# Design review: a minibinder against geranyl transferase

The starting design was an 82-residue, three-helix minibinder that lay mainly with its second and third helices against a geranyl transferase from Alphaproteobacteria.

Target sequence: MKNRLIKNTKKIDKFLINFLKQQKSSLLVKPMKYGVISGGKKIRSTIIFDIGKIFKLNEKRLINICAAVECIHSYSLIHDDLPCMDNDDFRRGKLSTHRKFGEATAVLAGSSLLTLAFEIITSKKNNLSSRQKSEIINLLANCSGHTDSYRFWFF

Starting design: MRRLRRRRSRRLEEEADALVEQLRALGNSDDDPDDDADRDFRILALIIQLGDILDRAEEESSDPDDEPPDNAFRYIMRKLRR

Predicted starting complex, target first:
Amino acid sequence: MKNRLIKNTKKIDKFLINFLKQQKSSLLVKPMKYGVISGGKKIRSTIIFDIGKIFKLNEKRLINICAAVECIHSYSLIHDDLPCMDNDDFRRGKLSTHRKFGEATAVLAGSSLLTLAFEIITSKKNNLSSRQKSEIINLLANCSGHTDSYRFWFF
Amino acid sequence: MRRLRRRRSRRLEEEADALVEQLRALGNSDDDPDDDADRDFRILALIIQLGDILDRAEEESSDPDDEPPDNAFRYIMRKLRR
């Protein structure tokens, strides 16, 4: 598991770094990168990738989906750490995004990672049909939305 | 607090078991020739949901070390191979 986790994390990180390089330069690219490339384990993506290989699913498609899932996951963690939410200064031993870049920048970087996930899914490079892209977007919205979101926690 | 965490963990395990059962059925049903692309997509959709559930279960463990979720992954792999 450890070696597969490291190998899969490197593949997904490489994809995300390359995808972000192709974006228009903005002040948000660095905090987005910090949030999604920060050396954390990509356990969710490793599970998706490893199970997908057992069913012999296309690797490019798996990497694309895993990258989008990691963007959404990182978005949720950035926002959960905010002072108005869990008010955490550290995430896995590193400064939270808002502590490193400021609260407003962290809000925008988190939101931008959510929208980047949809850019990744709709990219021509993922070898998905238009129908499949629509259905994956619907699935991710349902898994991340108000019905299953950890975002609807209340004090 | 511990009872709430245990209750949440049991619910997540039940959801994972349901998804694994659907995956097993699709993986064993390799005989529908007009739906190969659709079958692969259905498998992908289930794997995304399973990954989300397993990651939420890992967050409940709150282990800061590099320990991977081998137990959850091995549990899934054993179920898929039965």

Binder Leu23, Ile43, Leu44, Ile47, Ile48, Leu54 and Leu80 covered a hydrophobic surface that included target Ile47, Ile48, Ile51, Phe55, Leu57, Ile65 and Leu139. Around it, binder Asp38 and Asp55 formed salt bridges with target Arg131 and Arg44, respectively.

The binding verdicts rest on predicted structures, so both were computed, not measured. Each variant was made from, and compared with, the best binder so far, called the reference.

## 1. Ala45→Met, Arg56→Gln, Phe73→Tyr

On helix 2, binder Ala45 grazed target Leu139 and Arg56 grazed target Asp148. On helix 3, Phe73 lay against target Met1, Ile47 and Asp50. The changes probably improved binding, by the prediction, and this variant became the reference.

The pose shifted, Met45 reached target Glu135, Ile136 and Leu139, and Tyr73 hydrogen-bonded to target Asp50. Both the longer nonpolar side chain and the hydroxyl facing an acid may have helped.

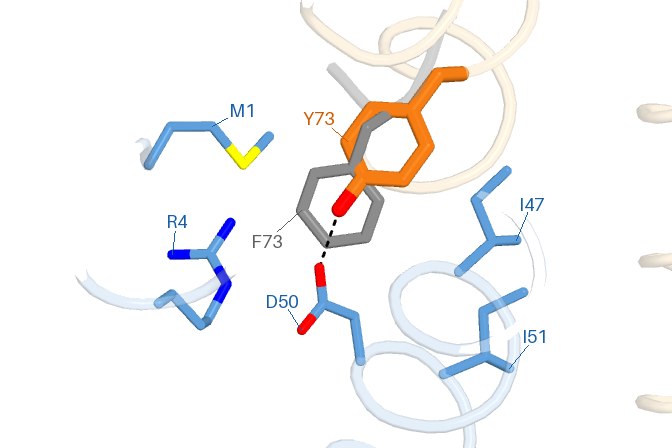
Phe73→Tyr beside target Met1, Ile47 and Asp50, with the old side chain gray, the new one orange and target residues blue. In every panel, a dashed line is a polar contact in that particular model; the text counts only contacts that most of the models share.

## 2. Leu44→Phe, Ala57→Val, Tyr73→Ile

Binder Leu44, on helix 2, touched target Leu57, Arg61 and Ile65; Ala57 had no lasting partner, and Tyr73 bonded to target Asp50. Introducing these changes gave a predicted decline in binding, and they were dropped.

Phe44 added target Leu62, but Ile73 lost the hydrogen bond and its hold on target Met1 and Ile47. Removing the tyrosine ring plausibly hurt, though crowding at position 44 was also possible.

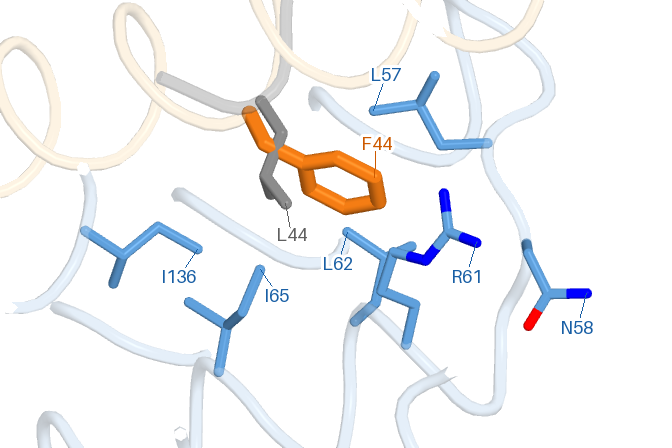
Leu44→Phe among target Leu57, Arg61, Leu62 and Ile65.

## 3. Leu44→Pro, Leu54→Ile, Tyr73→Phe

Binder Leu44 sat by target Arg61 and Ile65, while Leu54 and Tyr73 both met target Ile47. After the changes, the binder showed a loss in predicted affinity, so the reference stayed.

Pro44 lost target Arg61, binder Ile54 only brushed target Ile47, and Phe73 could not hydrogen-bond to target Asp50. Proline also tends to disrupt helices, so any of the three could have contributed.

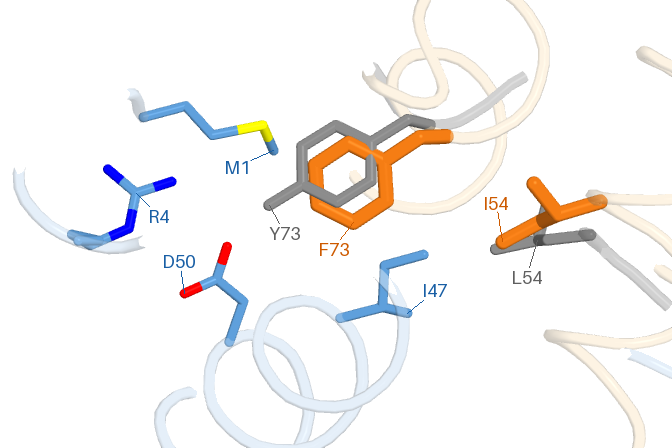
Tyr73→Phe and Leu54→Ile with target Met1, Ile47 and Asp50.

## 4. Asp38→Trp, Asp40→Tyr

Early in helix 2, binder Asp38 paired with target Arg131 and Asp40 touched target Leu57. The changes were predicted to impair binding severely and were discarded.

The variant could not be placed reliably, so contacts offered no explanation. Two large rings may simply not have fitted.

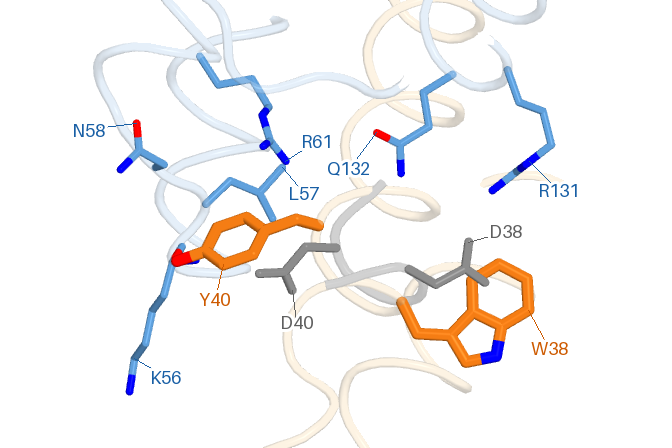
Asp38→Trp and Asp40→Tyr, laid onto the reference pose, near target Leu57, Arg61 and Arg131.

## 5. Asp52→Glu, Gln56→Met

On helix 2, binder Asp52 sat near the similarly charged target Asp148, and Gln56 skimmed target Arg151. Making these changes brought no clear shift in predicted binding, and neither was kept.

Glu52 met target Cys143, Met56 found no partner, and binder Asp38 lost its salt bridge. Small gains and losses may have cancelled.

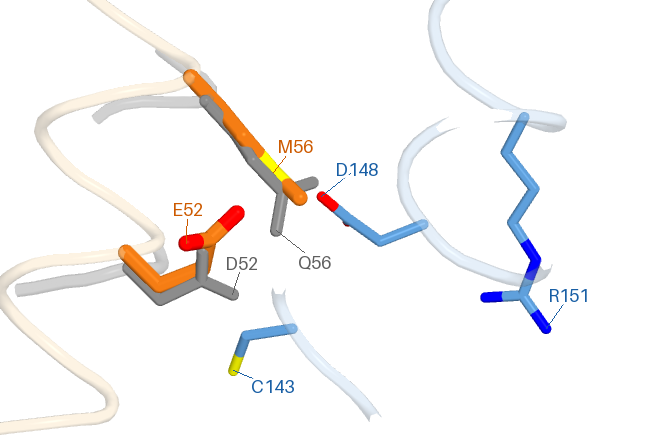
Asp52→Glu and Gln56→Met near target Cys143, Asp148 and Arg151.

## 6. Arg8→Tyr, Leu23→Ile

Binder Arg8, in a loop, lay against another positive residue, target Arg151, and Leu23 on helix 1 touched target Phe55. Afterward, modelled affinity was on a par with the reference, which stood.

Tyr8 left the interface, but binder Arg11 moved near target Arg151, perhaps preserving the repulsion. Ile23 kept the nonpolar contact with target Phe55.

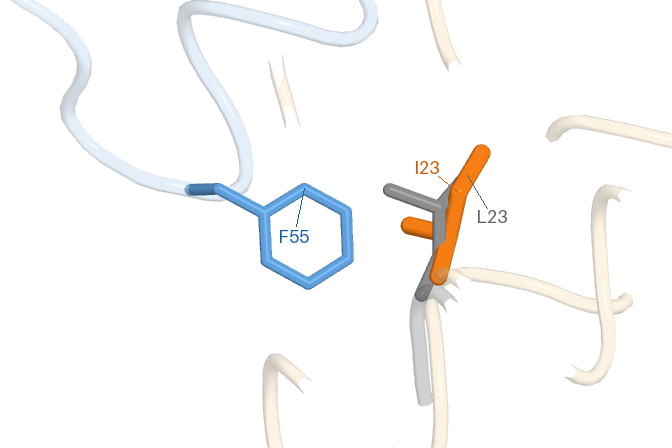
Leu23→Ile beside target Phe55.

## 7. Asp52→Glu, Pro64→Glu

Binder Asp52 neighbored target Asp148, and loop residue Pro64 grazed target Lys41. The changes probably made no difference to binding, as modelled, and were set aside.

In a shifted pose, Glu52 again reached target Cys143, while Glu64 formed no stable pair with the lysine. Binder Asp38 and Pro68 lost contacts, possibly offsetting any gain.

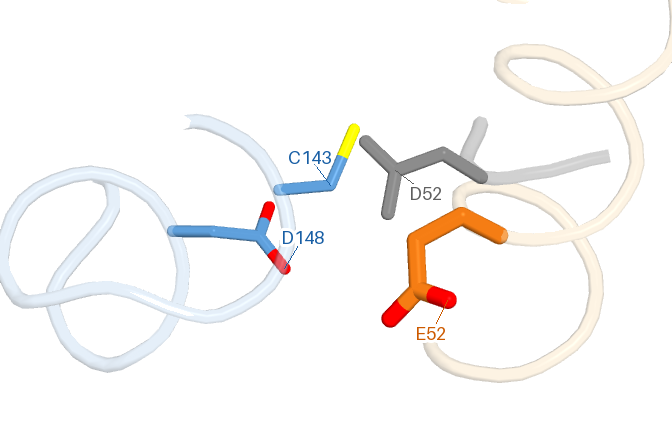
Asp52→Glu with target Cys143 and Asp148.

## 8. Asp40→Phe, Arg81→Tyr

Binder Asp40 touched target Leu57, and Arg81 on helix 3 touched target Ile54. With these changes came a decline in computed binding, and the reference was retained.

Tyr81 kept its partner, and Phe40 spread across target Leu57, Arg61, Leu62, Ile65 and Leu128. However, the pose moved, and binder Phe41 and Leu44 lost some of those same partners. The new ring seemingly competed with its neighbors for that surface.

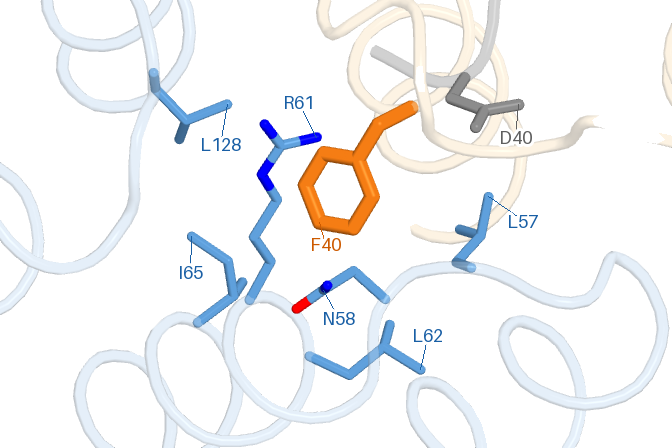
Asp40→Phe among target Leu57, Arg61, Leu62, Ile65 and Leu128.

## 9. Arg42→Ala, Ser62→Thr

Binder Arg42, on helix 2, sat near target Arg131, while loop residue Ser62 had no regular contact. After the changes, predicted affinity roughly matched the reference, and they were not adopted.

Neither new residue engaged the target. The like-charge pairing disappeared, but so did binder Asp38's salt bridge, perhaps an even trade.

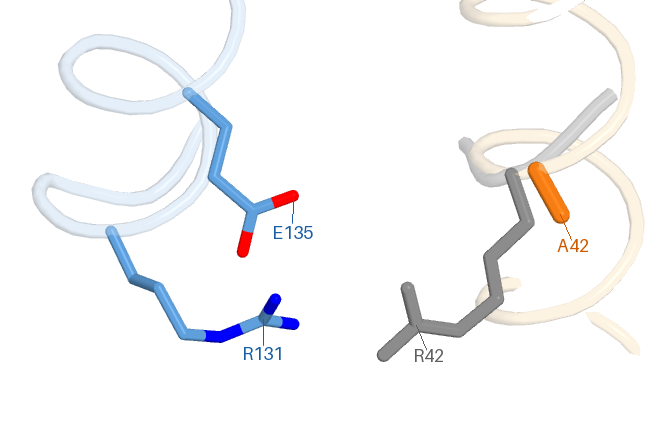
Arg42→Ala near target Arg131 and Glu135.

## 10. Leu23→Glu, Gln56→Glu

Binder Leu23 rested on target Phe55, and Gln56 brushed target Arg151. The prediction was that these changes greatly impaired binding, and they were dropped.

No dependable pose emerged. A charge facing the hydrophobic target Phe55 was the likelier cause, since burying a carboxylate is costly, but it was not tested alone.

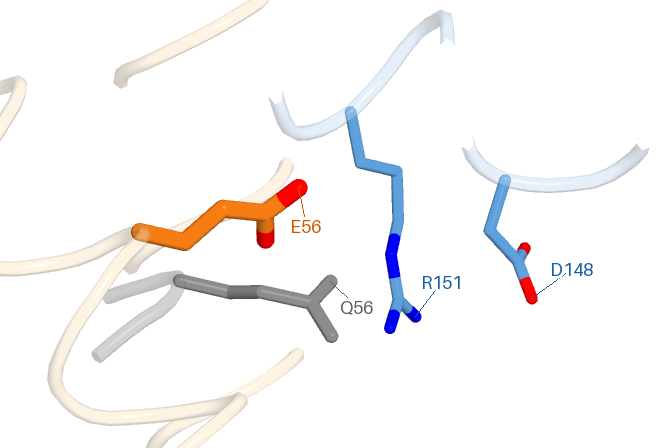
Gln56→Glu near target Asp148 and Arg151.

## 11. Asp38→Thr, Glu59→Ser, Leu80→Phe

Binder Asp38 paired with target Arg131, Glu59 on helix 2 was unengaged, and Leu80 on helix 3 covered target Ile51 and Phe55. Introducing the changes gave no real shift in expected binding, so the reference remained.

The pose moved, Thr38 gave up the salt bridge, and Phe80 kept leucine's partners. This suggested that the bridge was dispensable and that position 80 tolerated a larger hydrophobic group.

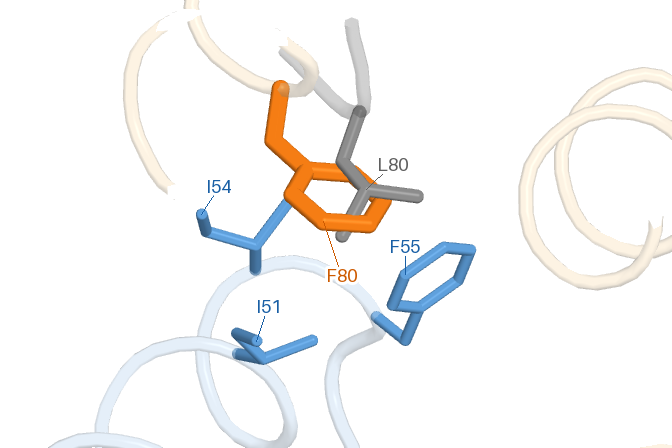
Leu80→Phe beside target Ile51, Ile54 and Phe55.

## 12. Leu23→Phe, Ile48→Ala

Binder Leu23 met target Phe55, and binder Ile48, midway along helix 2, touched target Ile65 and Leu139. After the changes, the variant showed a large loss in predicted affinity and was discarded.

Its placement was too uncertain to read contacts. Alanine may have left a central cavity, or phenylalanine may have crowded target Phe55.

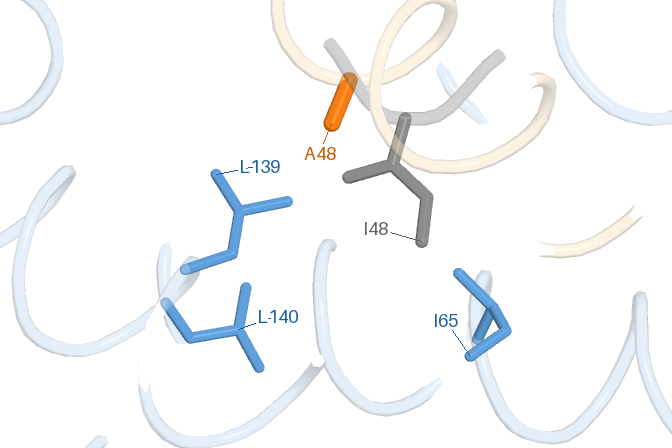
Ile48→Ala with target Ile65, Leu139 and Leu140.

## 13. Asp52→Glu, Asp55→Gly

On helix 2, binder Asp52 lay near target Asp148, and Asp55 formed a salt bridge with target Arg44. The pair probably improved binding, as computed, and the variant became the reference.

The pose shifted, and binder Glu52 and Glu59 both formed salt bridges with target Arg44, although binder Asp38 lost its own. Glu52 had brought no gain in variants 5 and 7, so removing the Asp55 side chain may have opened the arginine to the longer acids.

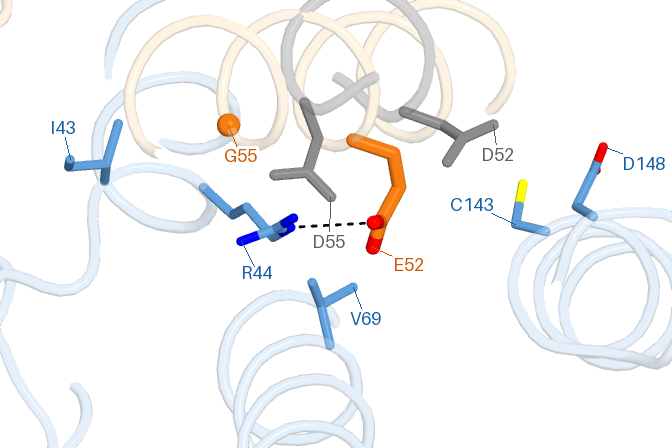
Asp52→Glu and Asp55→Gly near target Ile43, Arg44, Cys143 and Asp148.

## 14. Met1→Ile, Glu58→Asp

The binder's Met1 grazed target Phe155, and Glu58 on helix 2 lay against target Ile43. Making these changes lowered predicted binding, and neither was kept.

Ile1 had no lasting partner, while Asp58 retained target Ile43 and gained a salt bridge with target Lys41. The contacts did not explain the decline.

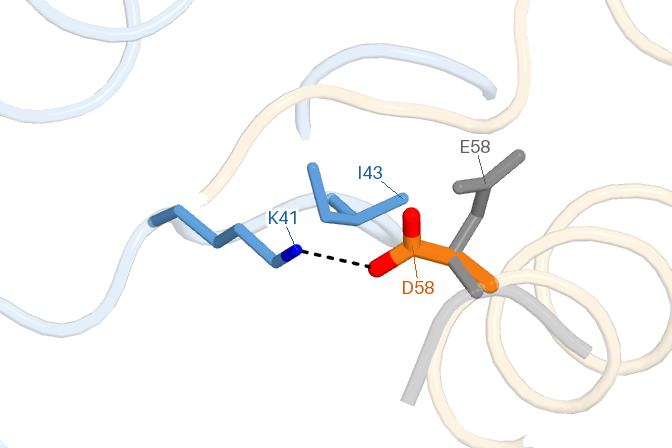
Glu58→Asp beside target Lys41 and Ile43.

## 15. Asp38→Glu, Ile47→Ala

Binder Asp38 was now unpaired, and binder Ile47 on helix 2 touched target Ile48 and Ile51. After the changes, the binder showed a gain in predicted affinity, and both were carried forward.

Glu38 restored the salt bridge with target Arg131. Ala47 kept both partners, and binder Leu23 and Met77 reached target Ile51, though some contacts lapsed, including Tyr73's with target Asp50. The acid's longer reach, a closer fit around alanine, or both may have helped.

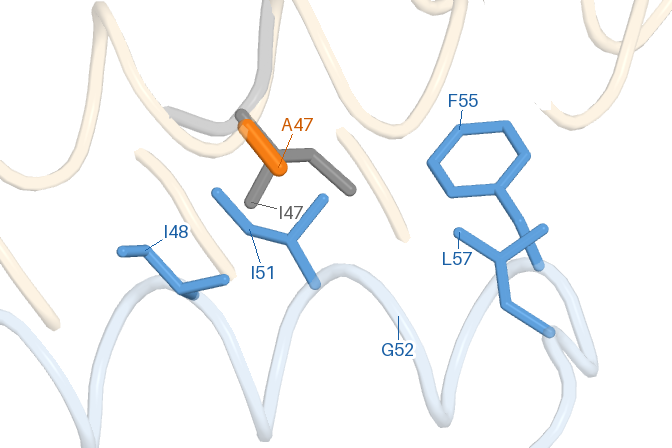
Ile47→Ala among target Ile48, Ile51 and Phe55.

## 16. Asp34→Gln, Pro69→Val, Asp70→Glu

Binder Asp34 on helix 2, and Pro69 and Asp70 on helix 3, had no persistent target contacts. The changes probably improved binding, according to the prediction, and were kept.

Glu70 hydrogen-bonded to the backbone of target Met1, Val69 brushed target Met1 and Ile43, and Gln34 stayed unengaged. Elsewhere, binder Glu59 reached target His73. The longer Glu70 may have anchored helix 3, though its effect was not isolated.

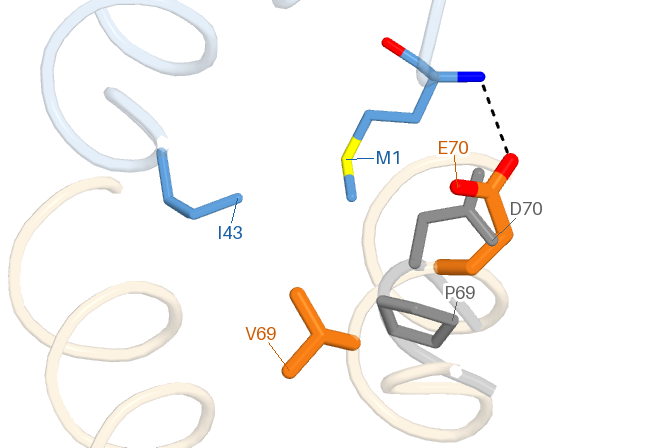
Pro69→Val and Asp70→Glu near target Met1 and Ile43, with the old binder laid onto the new pose.

## The final design and what the target wants

Variant 16 was the best overall, with far better predicted binding than the start. It combined the changes from variants 1, 13, 15 and 16.

Final design: MRRLRRRRSRRLEEEADALVEQLRALGNSDDDPQDDAERDFRILMLAIQLGEILGQAEEESSDPDDEPVENAYRYIMRKLRR

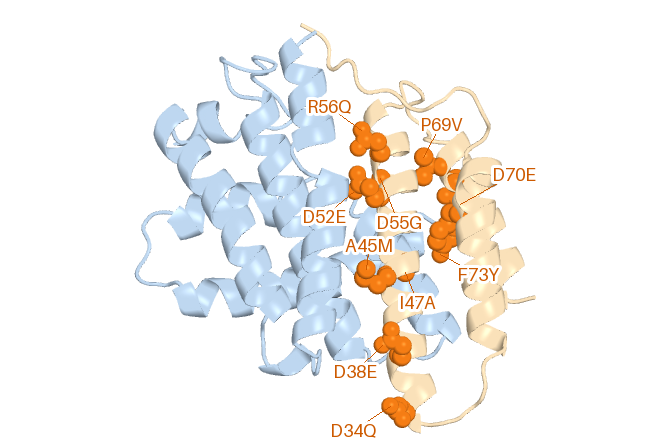
The final complex, with the target pale blue, the binder pale orange and side chains that differ from the start as orange spheres.

The predictions favored a closely fitted hydrophobic center. Binder Phe41, Leu44, Met45 and Ile48 covered the region around target Ile65, Ile136 and Leu139. Binder Leu23, Ile43, a small Ala47 and Leu80 covered the patch around target Ile51 and Phe55, where Ile23 and Phe80 were also tolerated.

Around that center, they favored the reach of glutamate: at binder position 38 for target Arg131, at 52 and 59 for target Arg44 (with glycine at 55), and at 70 for the backbone of target Met1. Tyrosine at 73 offered a ring to target Met1 and Ile47 and a hydroxyl to target Asp50.

They disfavored variants with aromatics at binder position 38 or 40, glutamate or phenylalanine at 23, proline or phenylalanine at 44, alanine at 48, or no tyrosine at 73. Every change came with others, so these preferences remain inferences, and extra contacts alone did not reliably improve predicted binding.